# Mutating a nanobody against a DUF1653 domain-containing protein

Target, the DUF1653 domain-containing protein: MQPAAGIYRHYKGQRYRVLGTAHHSETMEPLVVYQALYGEHGLWVRPAAMFCETVELEGEPIPRFALEQADSDDTPDNPSTGTSS

Starting nanobody binder (numbered sequentially, not by an antibody scheme): QVQLQESGGGLVQAGGSLTLSCAVSGLTLSNYVMGWFRQAPGKEREFVAAINWRDGSTYYTDSVKGRFTISRDNAKNTVFLQMNSLKPEDTAVYYCAADLDGSLHNANEVTGYDYWGQGTQVTVSS

Backbone model:
């Protein structure tokens, strides 16, 4: 229901960091809070249902946002090879 | 597969009106943003109007506000652009586009759209 915090790839190829899920204070709708990892690194929100949906691209269902790396406080102290897109 | 088919273009006198249509096949338009863009000779393709299919909210570029209206027919998966009070500056090829992401904050950017029609010519004579 709520997507894990971490790094996601949008089906158009851009990467985002999901920071968490908030609730709209008037409607109680769950809203995913995420940050672009390109451009000005803007902050965005989106209904959690839409964030987690698949889209049909050329007849194939694909996730709108695909989890690439979940956030973990247990991650070893290794520099990871990040890829900017 | 997904196809966007524009129609309704043509030659019209300044001050006249046209209605453009964009029929969408291969998609059920429920969460998508649909947009109209135009490209005049020698210029870059520019945003005209967009509609969020989910809630019907709309956004327009300033030069068409009050003259153009974007609308939809959910039953026919069709988007319309009603163009009134046409000016010679409105002469362009008009393109329909679909954004499967479904949010308006990218609606004014060409790169925010996944599918494009082939365009329909609108020519406004003085």
């Amino acid at each position: 229901m709520q997507p894990a915090a971490g790094i996601y790839r949008h089906y158009k190829g851009q990467r985002y960091r999901v920071l968490g899920t908030a609730h709209h204070s008037e409607t109680m709708e769950p809203l995913v809070v995420y940050q672009a990892l390109y451009g000005e690194h803007g902050l965005w929100v989106r209904p959690a249902a839409m964030f987690c949906e698949t889209v049909e691209l050329e007849g194939e269902p694909i996730p709108r946002f695909a989890l690439e790396q979940a956030d973990s406080d247990d991650t070893p102290d290794n520099p990871s090879t990040g890829t900017s897109s | 597969q997904v196809q966007l088919q524009e129609s309704g273009g043509g030659l019209v006198q300044a001050g006249g009106s046209l209605t453009l249509s964009c029929a969408v096949s291969g998609l059920t338009l429920s969460n998508y943003v649909m947009g109209w863009f135009r490209q005049a000779p020698g210029k870059e393709r520019e945003f005209v109007a967009a509609i969020n299919w989910r809630d019907g909210s709309t956004y327009y570029t300033d030069s068409v506000k009050g003259r153009f209206t974007i609308s939809r027919d959910n039953a026919k998966n069709t988007v319309f652009l009603q163009m009134n009070s046409l000016k010679p500056e409105d002469t362009a090829v008009y393109y329909c586009a679909a954004d499967l992401d479904g949010s308006l904050h990218n609606a004014n950017e060409v790169t925010g759209y996944d599918y494009w029609g082939q365009g329909t010519q609108v020519t406004v004579s003085s």

None of these binders has been made or tested; all structures and binding effects are predictions.

## Variant 1

Problem: N52 lies in the binder's CDR2. The starting design has no reliably modelled pose, so its contacts are unknown. What happens to binding in the N52Q variant?

Solution: It likely goes up, and this becomes the working design. The binder now adopts a pose in which Q52 grazes M50, on a target helix. Glutamine's extra reach may help, but so light a touch hardly explains the gain.

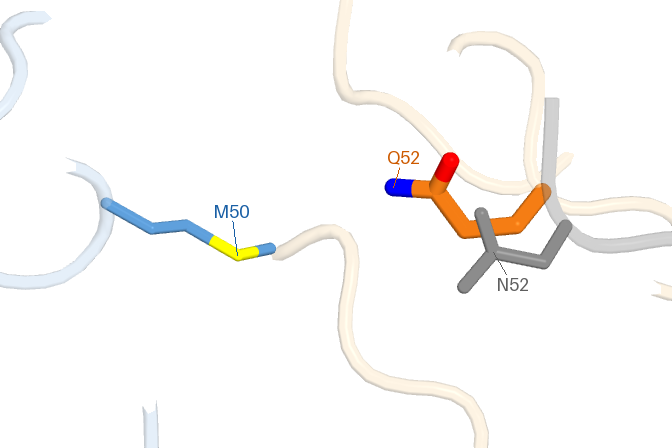
N52Q near target M50, with the old side chain gray, the new one orange and the target's residues blue. The close-ups each come from a single predicted structure, whose polar contacts are dashed; only those that persist from model to model count as bonds in the text.

## Variant 2

Problem: Binder N106, in CDR3, makes no consistent contact with the target. Does the N106T variant bind more tightly than the working design?

Solution: No, predicted binding is essentially unchanged, and N106 stays. T106 finds no partner either. Elsewhere, binder Y32 stops packing on target V55 and bonding to the backbone of target E56, which suggests that these contacts are dispensable.

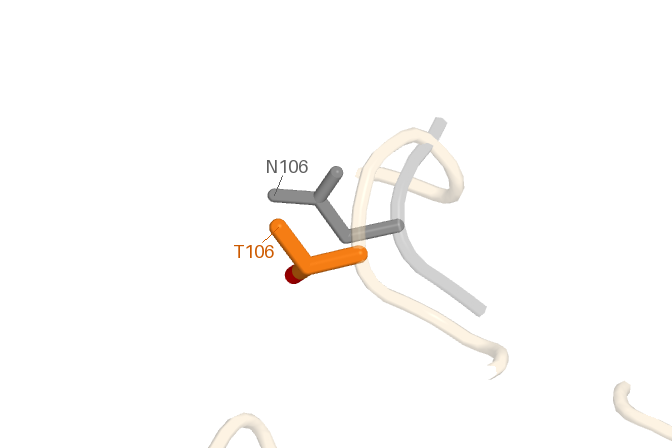
N106T, with no target residue close enough to draw.

## Variant 3

Problem: Binder D114, in CDR3, packs against and hydrogen-bonds to target Y11, and forms a salt bridge with target K12. Is D114K likely to be harmful to binding?

Solution: Yes, likely very harmful, so D114 is kept. The binder no longer settles into a reliable pose. Reversing the charge presumably turns attraction to target K12 into repulsion.

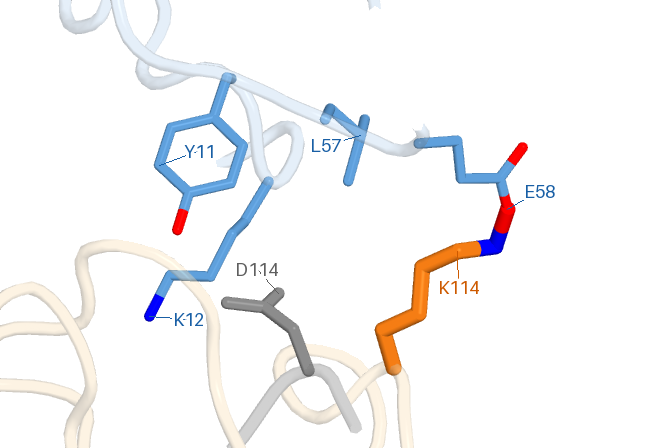
D114K with target Y11, K12, L57 and E58.

## Variant 4

Problem: Binder D55, in CDR2, has no lasting contact with the target. Were the binder to carry D55S, how would it fare against the working design?

Solution: Likely better, and D55S is carried forward. S55 also stays clear of the target, and binder Y32 again lets go of target V55 and E56. The contacts do not explain the improvement.

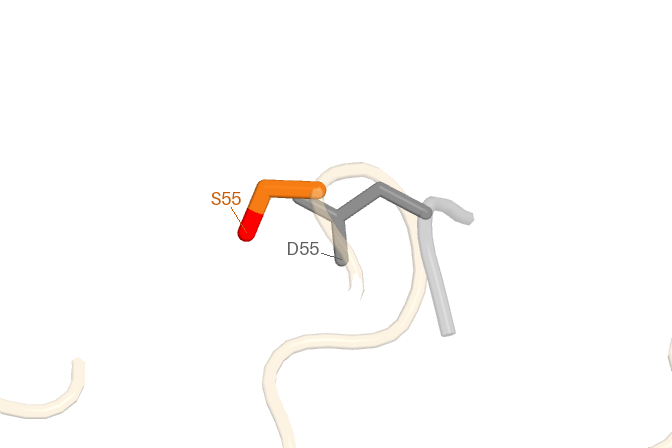
D55S, with no target residue near enough to show.

## Variant 5

Problem: Binder G102, in CDR3, just brushes target M50. What happens to binding in the G102A variant?

Solution: It likely falls sharply, and glycine stays. A102 still brushes target M50, but binder N31 loses its hydrogen bond to target E53. The loop may need a backbone shape that glycine allows, or lack room for even a methyl group.

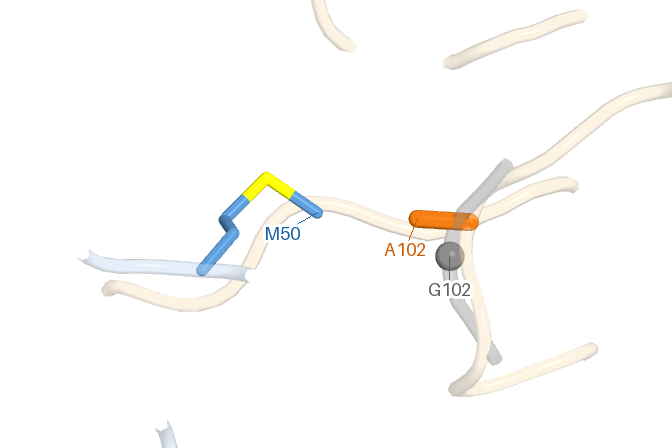
G102A beside target M50.

## Variant 6

Problem: Binder Q52 lightly touches target M50. In CDR3, S103 grazes target R46 and M50, and N106 now grazes target Y38. Does the Q52N + S103G + N106G variant bind more tightly than the working design?

Solution: No; predicted binding is much weaker, and none of these mutations is kept. N52 and G103 retain their light contacts, while G106 has no steady partner. Undoing the earlier gain at position 52 may contribute, as may a floppier CDR3, but this variant cannot separate the causes.

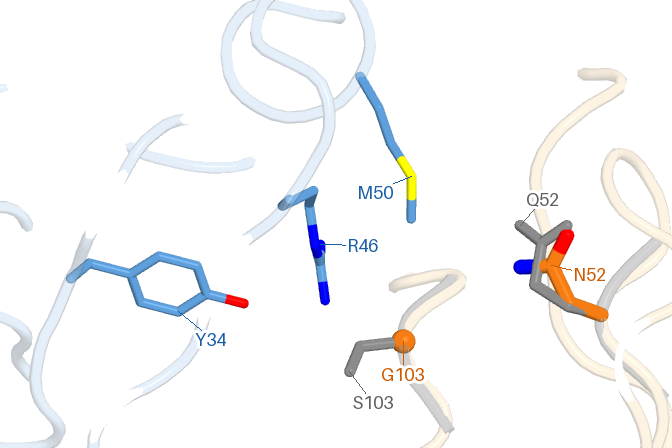
S103G and Q52N with target Y34, R46 and M50.

## Variant 7

Problem: Binder D101, in CDR3, packs on and hydrogen-bonds to target H10 and forms a salt bridge with target R46, both strand residues. Its backbone hydrogen-bonds to target Y11, R46 and R64. Is D101F likely to be harmful to binding?

Solution: Yes, likely severely so, and D101 remains. No dependable pose is found. Phenylalanine can form neither the salt bridge nor the side-chain hydrogen bond, so it probably suits this polar, positively charged site poorly.

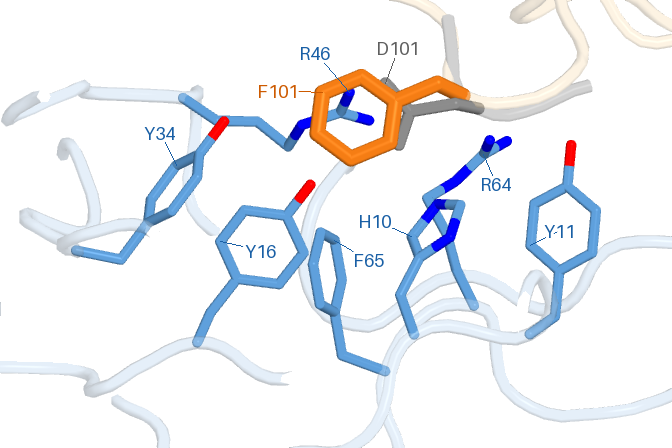
D101F among target H10, Y11, Y16, Y34, R46, R64 and F65.

## Variant 8

Problem: Binder N106 makes only glancing contact with Y38, on a target loop. Were the binder to carry N106G alone, how would it fare?

Solution: Likely on par with the working design, which stays as it is. G106 gives up that contact at no evident cost. The loss in variant 6 therefore probably comes from Q52N, S103G or the combination of mutations.

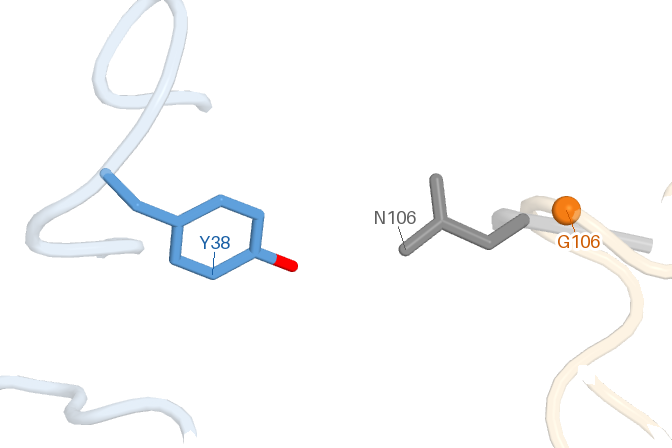
N106G near target Y38.

## Variant 9

Problem: Binder Y115, in CDR3, packs against L57 on a target strand and hydrogen-bonds to the backbone of target E58. What happens to binding in the Y115D variant?

Solution: It likely drops steeply, so the mutation is discarded. D115 holds no steady contact. A short, charged side chain is probably a poor cover for leucine, and the nearby target E58 may repel it.

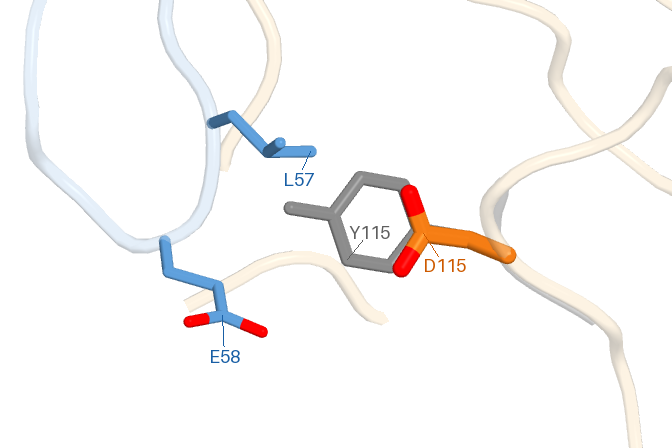
Y115D with target L57 and E58.

## Variant 10

Problem: Binder Y32, in CDR1, now only skims target R64, and E109, in CDR3, has no steady partner. Binder Y115 rests on target L57 and bonds to the target's E58 backbone. Does the Y32V + E109R + Y115F variant bind more tightly than the working design?

Solution: Yes, it is predicted to bind more tightly, and all three mutations join the working design. Neither V32 nor R109 engages the target consistently. F115 loses the hydrogen bond but still packs on target L57. Taken with Y115D, this suggests that the ring matters more than the hydroxyl, although no single mutation can be credited with the gain.

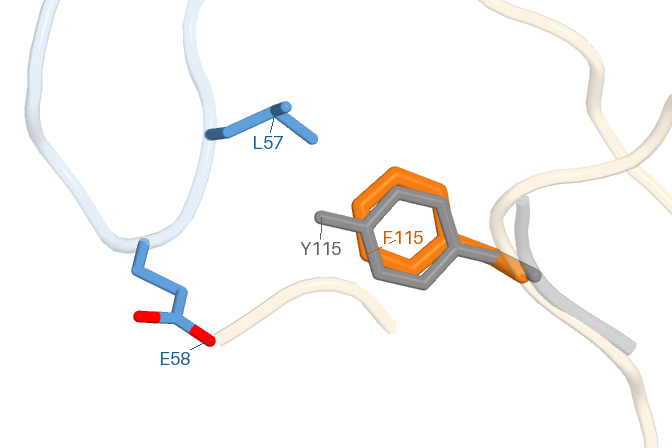
Y115F with target L57 and E58.

## Variant 11

Problem: Binder D114 still packs on and hydrogen-bonds to target Y11 while pairing with target K12. Is D114N, which keeps the shape but removes the charge, likely to be harmful to binding?

Solution: Yes, likely very harmful, and aspartate is retained. N114 keeps a hydrogen bond to target Y11 and packs on target L57, but the salt bridge is gone. Binder L100 also loses its backbone bond to target Y11, and binder F115 its packing on L57. Since lysine and asparagine both fare badly, the negative charge appears to hold this region in place.

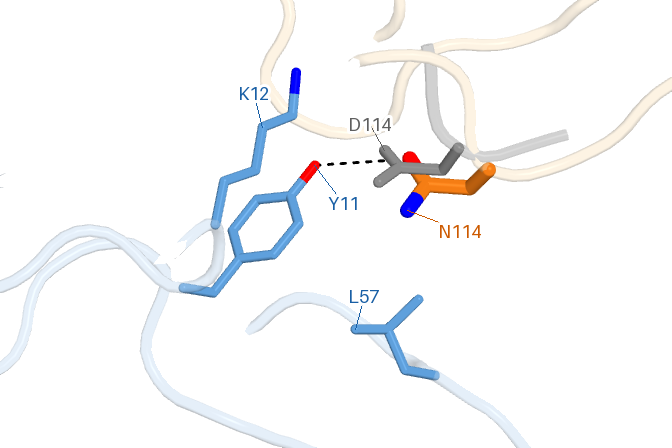
D114N with target Y11, K12 and L57.

## Variant 12

Problem: Binder L100, in CDR3, packs against target Y11, V55 and L57, and its backbone hydrogen-bonds to target Y11 and R64. Were the binder to carry L100Y, how would it fare?

Solution: Likely far worse than the working design, so leucine stays. Y100 keeps all these contacts, and also packs on target E56 and hydrogen-bonds to its backbone. The contacts do not account for the loss; perhaps the larger ring strains the fit against this hydrophobic patch.

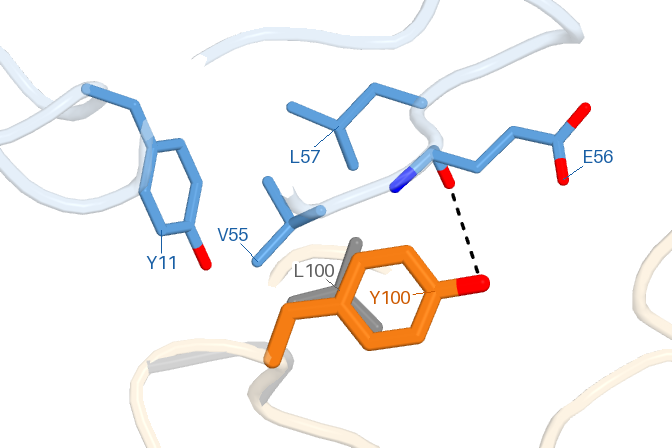
L100Y with target Y11, V55, E56 and L57.

## Variant 13

Problem: In the binder's CDR3, D99 forms a salt bridge with target K12, S103 brushes target R46 and M50, and N106 now hydrogen-bonds to target Y38. What happens to binding in the D99V + S103Q + N106Y variant?

Solution: It likely goes down a long way, and the working design stands. The variant has no trustworthy pose. The lost charge at 99 or the added bulk at 103 and 106 could be responsible, but their effects cannot be told apart.

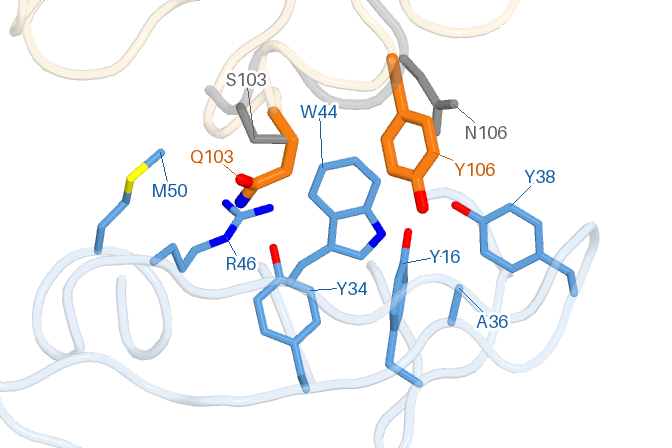
N106Y and S103Q, laid onto the earlier design's pose, with target Y16, Y34, A36, Y38, W44, R46 and M50.

## Variant 14

Problem: Binder G102 still makes only slight contact with target M50. Does the G102Y variant bind more tightly than the working design?

Solution: No; binding is expected to be far weaker, and G102 is kept. No convincing pose remains. With both alanine and tyrosine costly, this position probably needs glycine's small size or its backbone freedom.

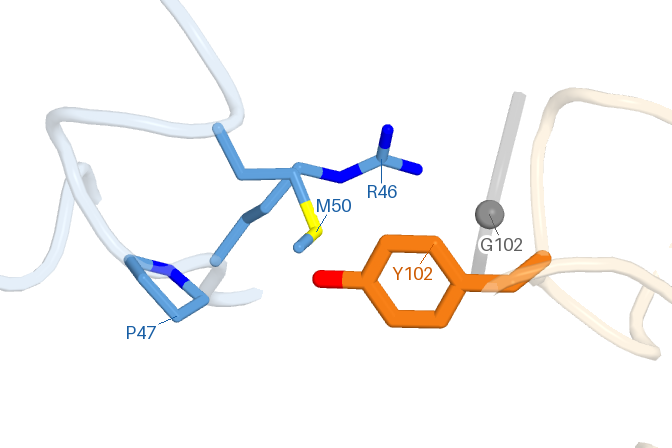
G102Y with target R46, P47 and M50.

## Variant 15

Problem: Binder D101 engages target H10 and R46 through its side chain, and target Y11, R46 and R64 through its backbone. Is D101L likely to be harmful to binding?

Solution: Yes, likely very harmful, and it is not adopted. The pose again becomes uncertain. Leucine branches like aspartate and is smaller than phenylalanine, so the missing carboxylate is a likelier cause than bulk alone.

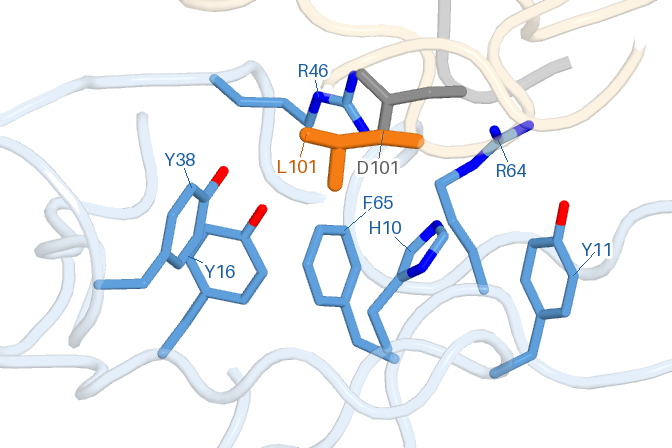
D101L among target H10, Y11, Y16, Y38, R46, R64 and F65.

## Variant 16

Problem: Binder N31, in CDR1, packs on target M50, hydrogen-bonds to target E53 and bonds through its backbone to target R64. In CDR3, D99 pairs with target K12, which also bonds to the backbone of binder G112. Were the binder to carry N31H + D99S + G112N, how would it fare?

Solution: Likely on par with the working design, which is left unchanged. H31 keeps only the bond to target E53, S99 grazes target Y11, and N112 grazes target K12. New contacts may compensate: the backbone of binder T111 bonds to target K12, and binder D114 packs on target L57. In this combination at least, the salt bridge from D99 seems expendable.

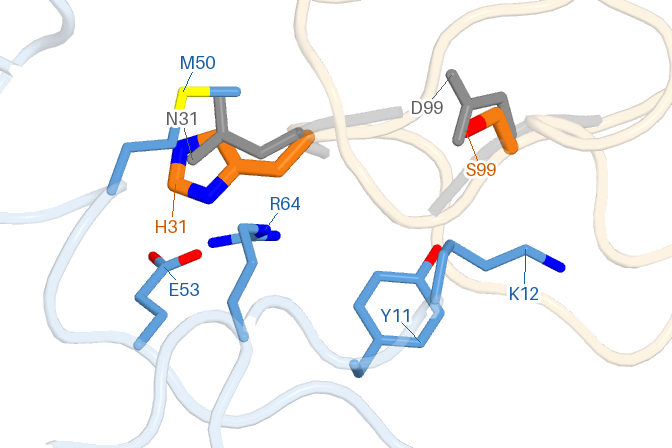
N31H and D99S with target Y11, K12, M50, E53 and R64.

## Variant 17

Problem: Binder H105, in CDR3, packs against and hydrogen-bonds to W44 on a target strand. What happens to binding in the H105G variant?

Solution: It likely goes up, and H105G enters the working design. G105 only skims target W44, so the gain is not explained by its contacts. Removing the side chain may relieve crowding or let the loop settle more comfortably.

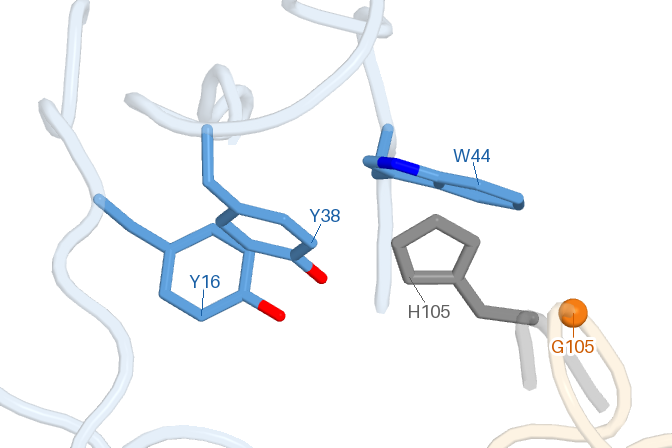
H105G with target Y16, Y38 and W44.

## Variant 18

Problem: Binder D101 retains its salt bridge to target R46, its contacts with target H10 and its backbone bonds. Does the D101S variant bind more tightly than the working design?

Solution: No; predicted binding is much weaker, and D101 stays. Once more there is no reliable pose. Serine is small and polar, yet does as poorly as the hydrophobic replacements, which suggests that the site needs aspartate's charge and reach.

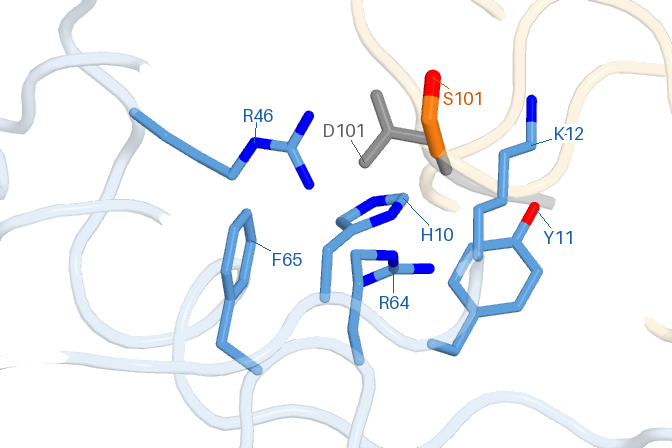
D101S among target H10, Y11, K12, R46, R64 and F65.

## Variant 19

Problem: Binder G105 has only a glancing contact with target W44. Is G105R likely to be harmful to binding?

Solution: Yes, likely harmful, so glycine remains. R105 hydrogen-bonds to target Y16 and Y38 and packs on target Y38 and W44. Both histidine and arginine touch more of the target than glycine yet fare worse, so accommodating a large side chain here may cost more than its contacts return.

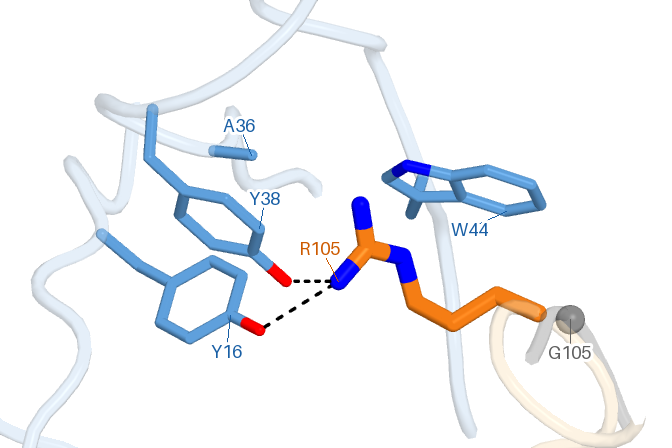
G105R with target Y16, A36, Y38 and W44.

## The final design

The best design overall comes from variant 17 and carries Y32V + N52Q + D55S + H105G + E109R + Y115F. It is predicted to bind far better than the starting nanobody, although its modelled interface is only moderately certain.

Final sequence: QVQLQESGGGLVQAGGSLTLSCAVSGLTLSNVVMGWFRQAPGKEREFVAAIQWRSGSTYYTDSVKGRFTISRDNAKNTVFLQMNSLKPEDTAVYYCAADLDGSLGNANRVTGYDFWGQGTQVTVSS

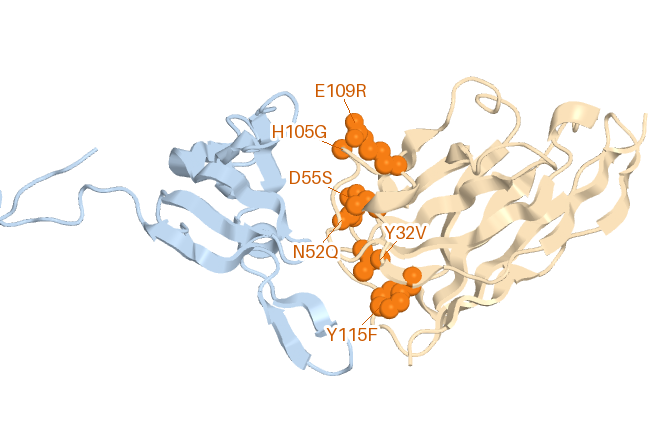
The whole final complex, with the target pale blue, the binder pale orange and the side chains that differ from the start as orange spheres.

## What this target wants from a binder

The predictions favor an interface carried mainly by CDR3, with acidic side chains facing the target's basic ones. Binder D101 meets target H10 and R46, and binder D114 meets target Y11 and K12. Every replacement tried at either position sharply weakens predicted binding.

They also favor well-fitted hydrophobic packing: leucine at binder position 100 against target V55 and L57, and an aromatic ring at 115 against L57. The backbones of binder L100 and D101 secure the loop to target Y11 and R64. Binder N31 adds contacts with target M50, E53 and R64, while binder D99 and G112 engage target K12, but these three positions tolerate being changed together.

Glycine is preferred at binder positions 102 and 105, and glutamine at 52 and serine at 55 improve on the starting residues for reasons that remain unclear. The predictions argue against removing the charge at 101 or 114, putting aspartate at 115, or adding bulk at 100, 102 or 105, even where a larger side chain makes new contacts.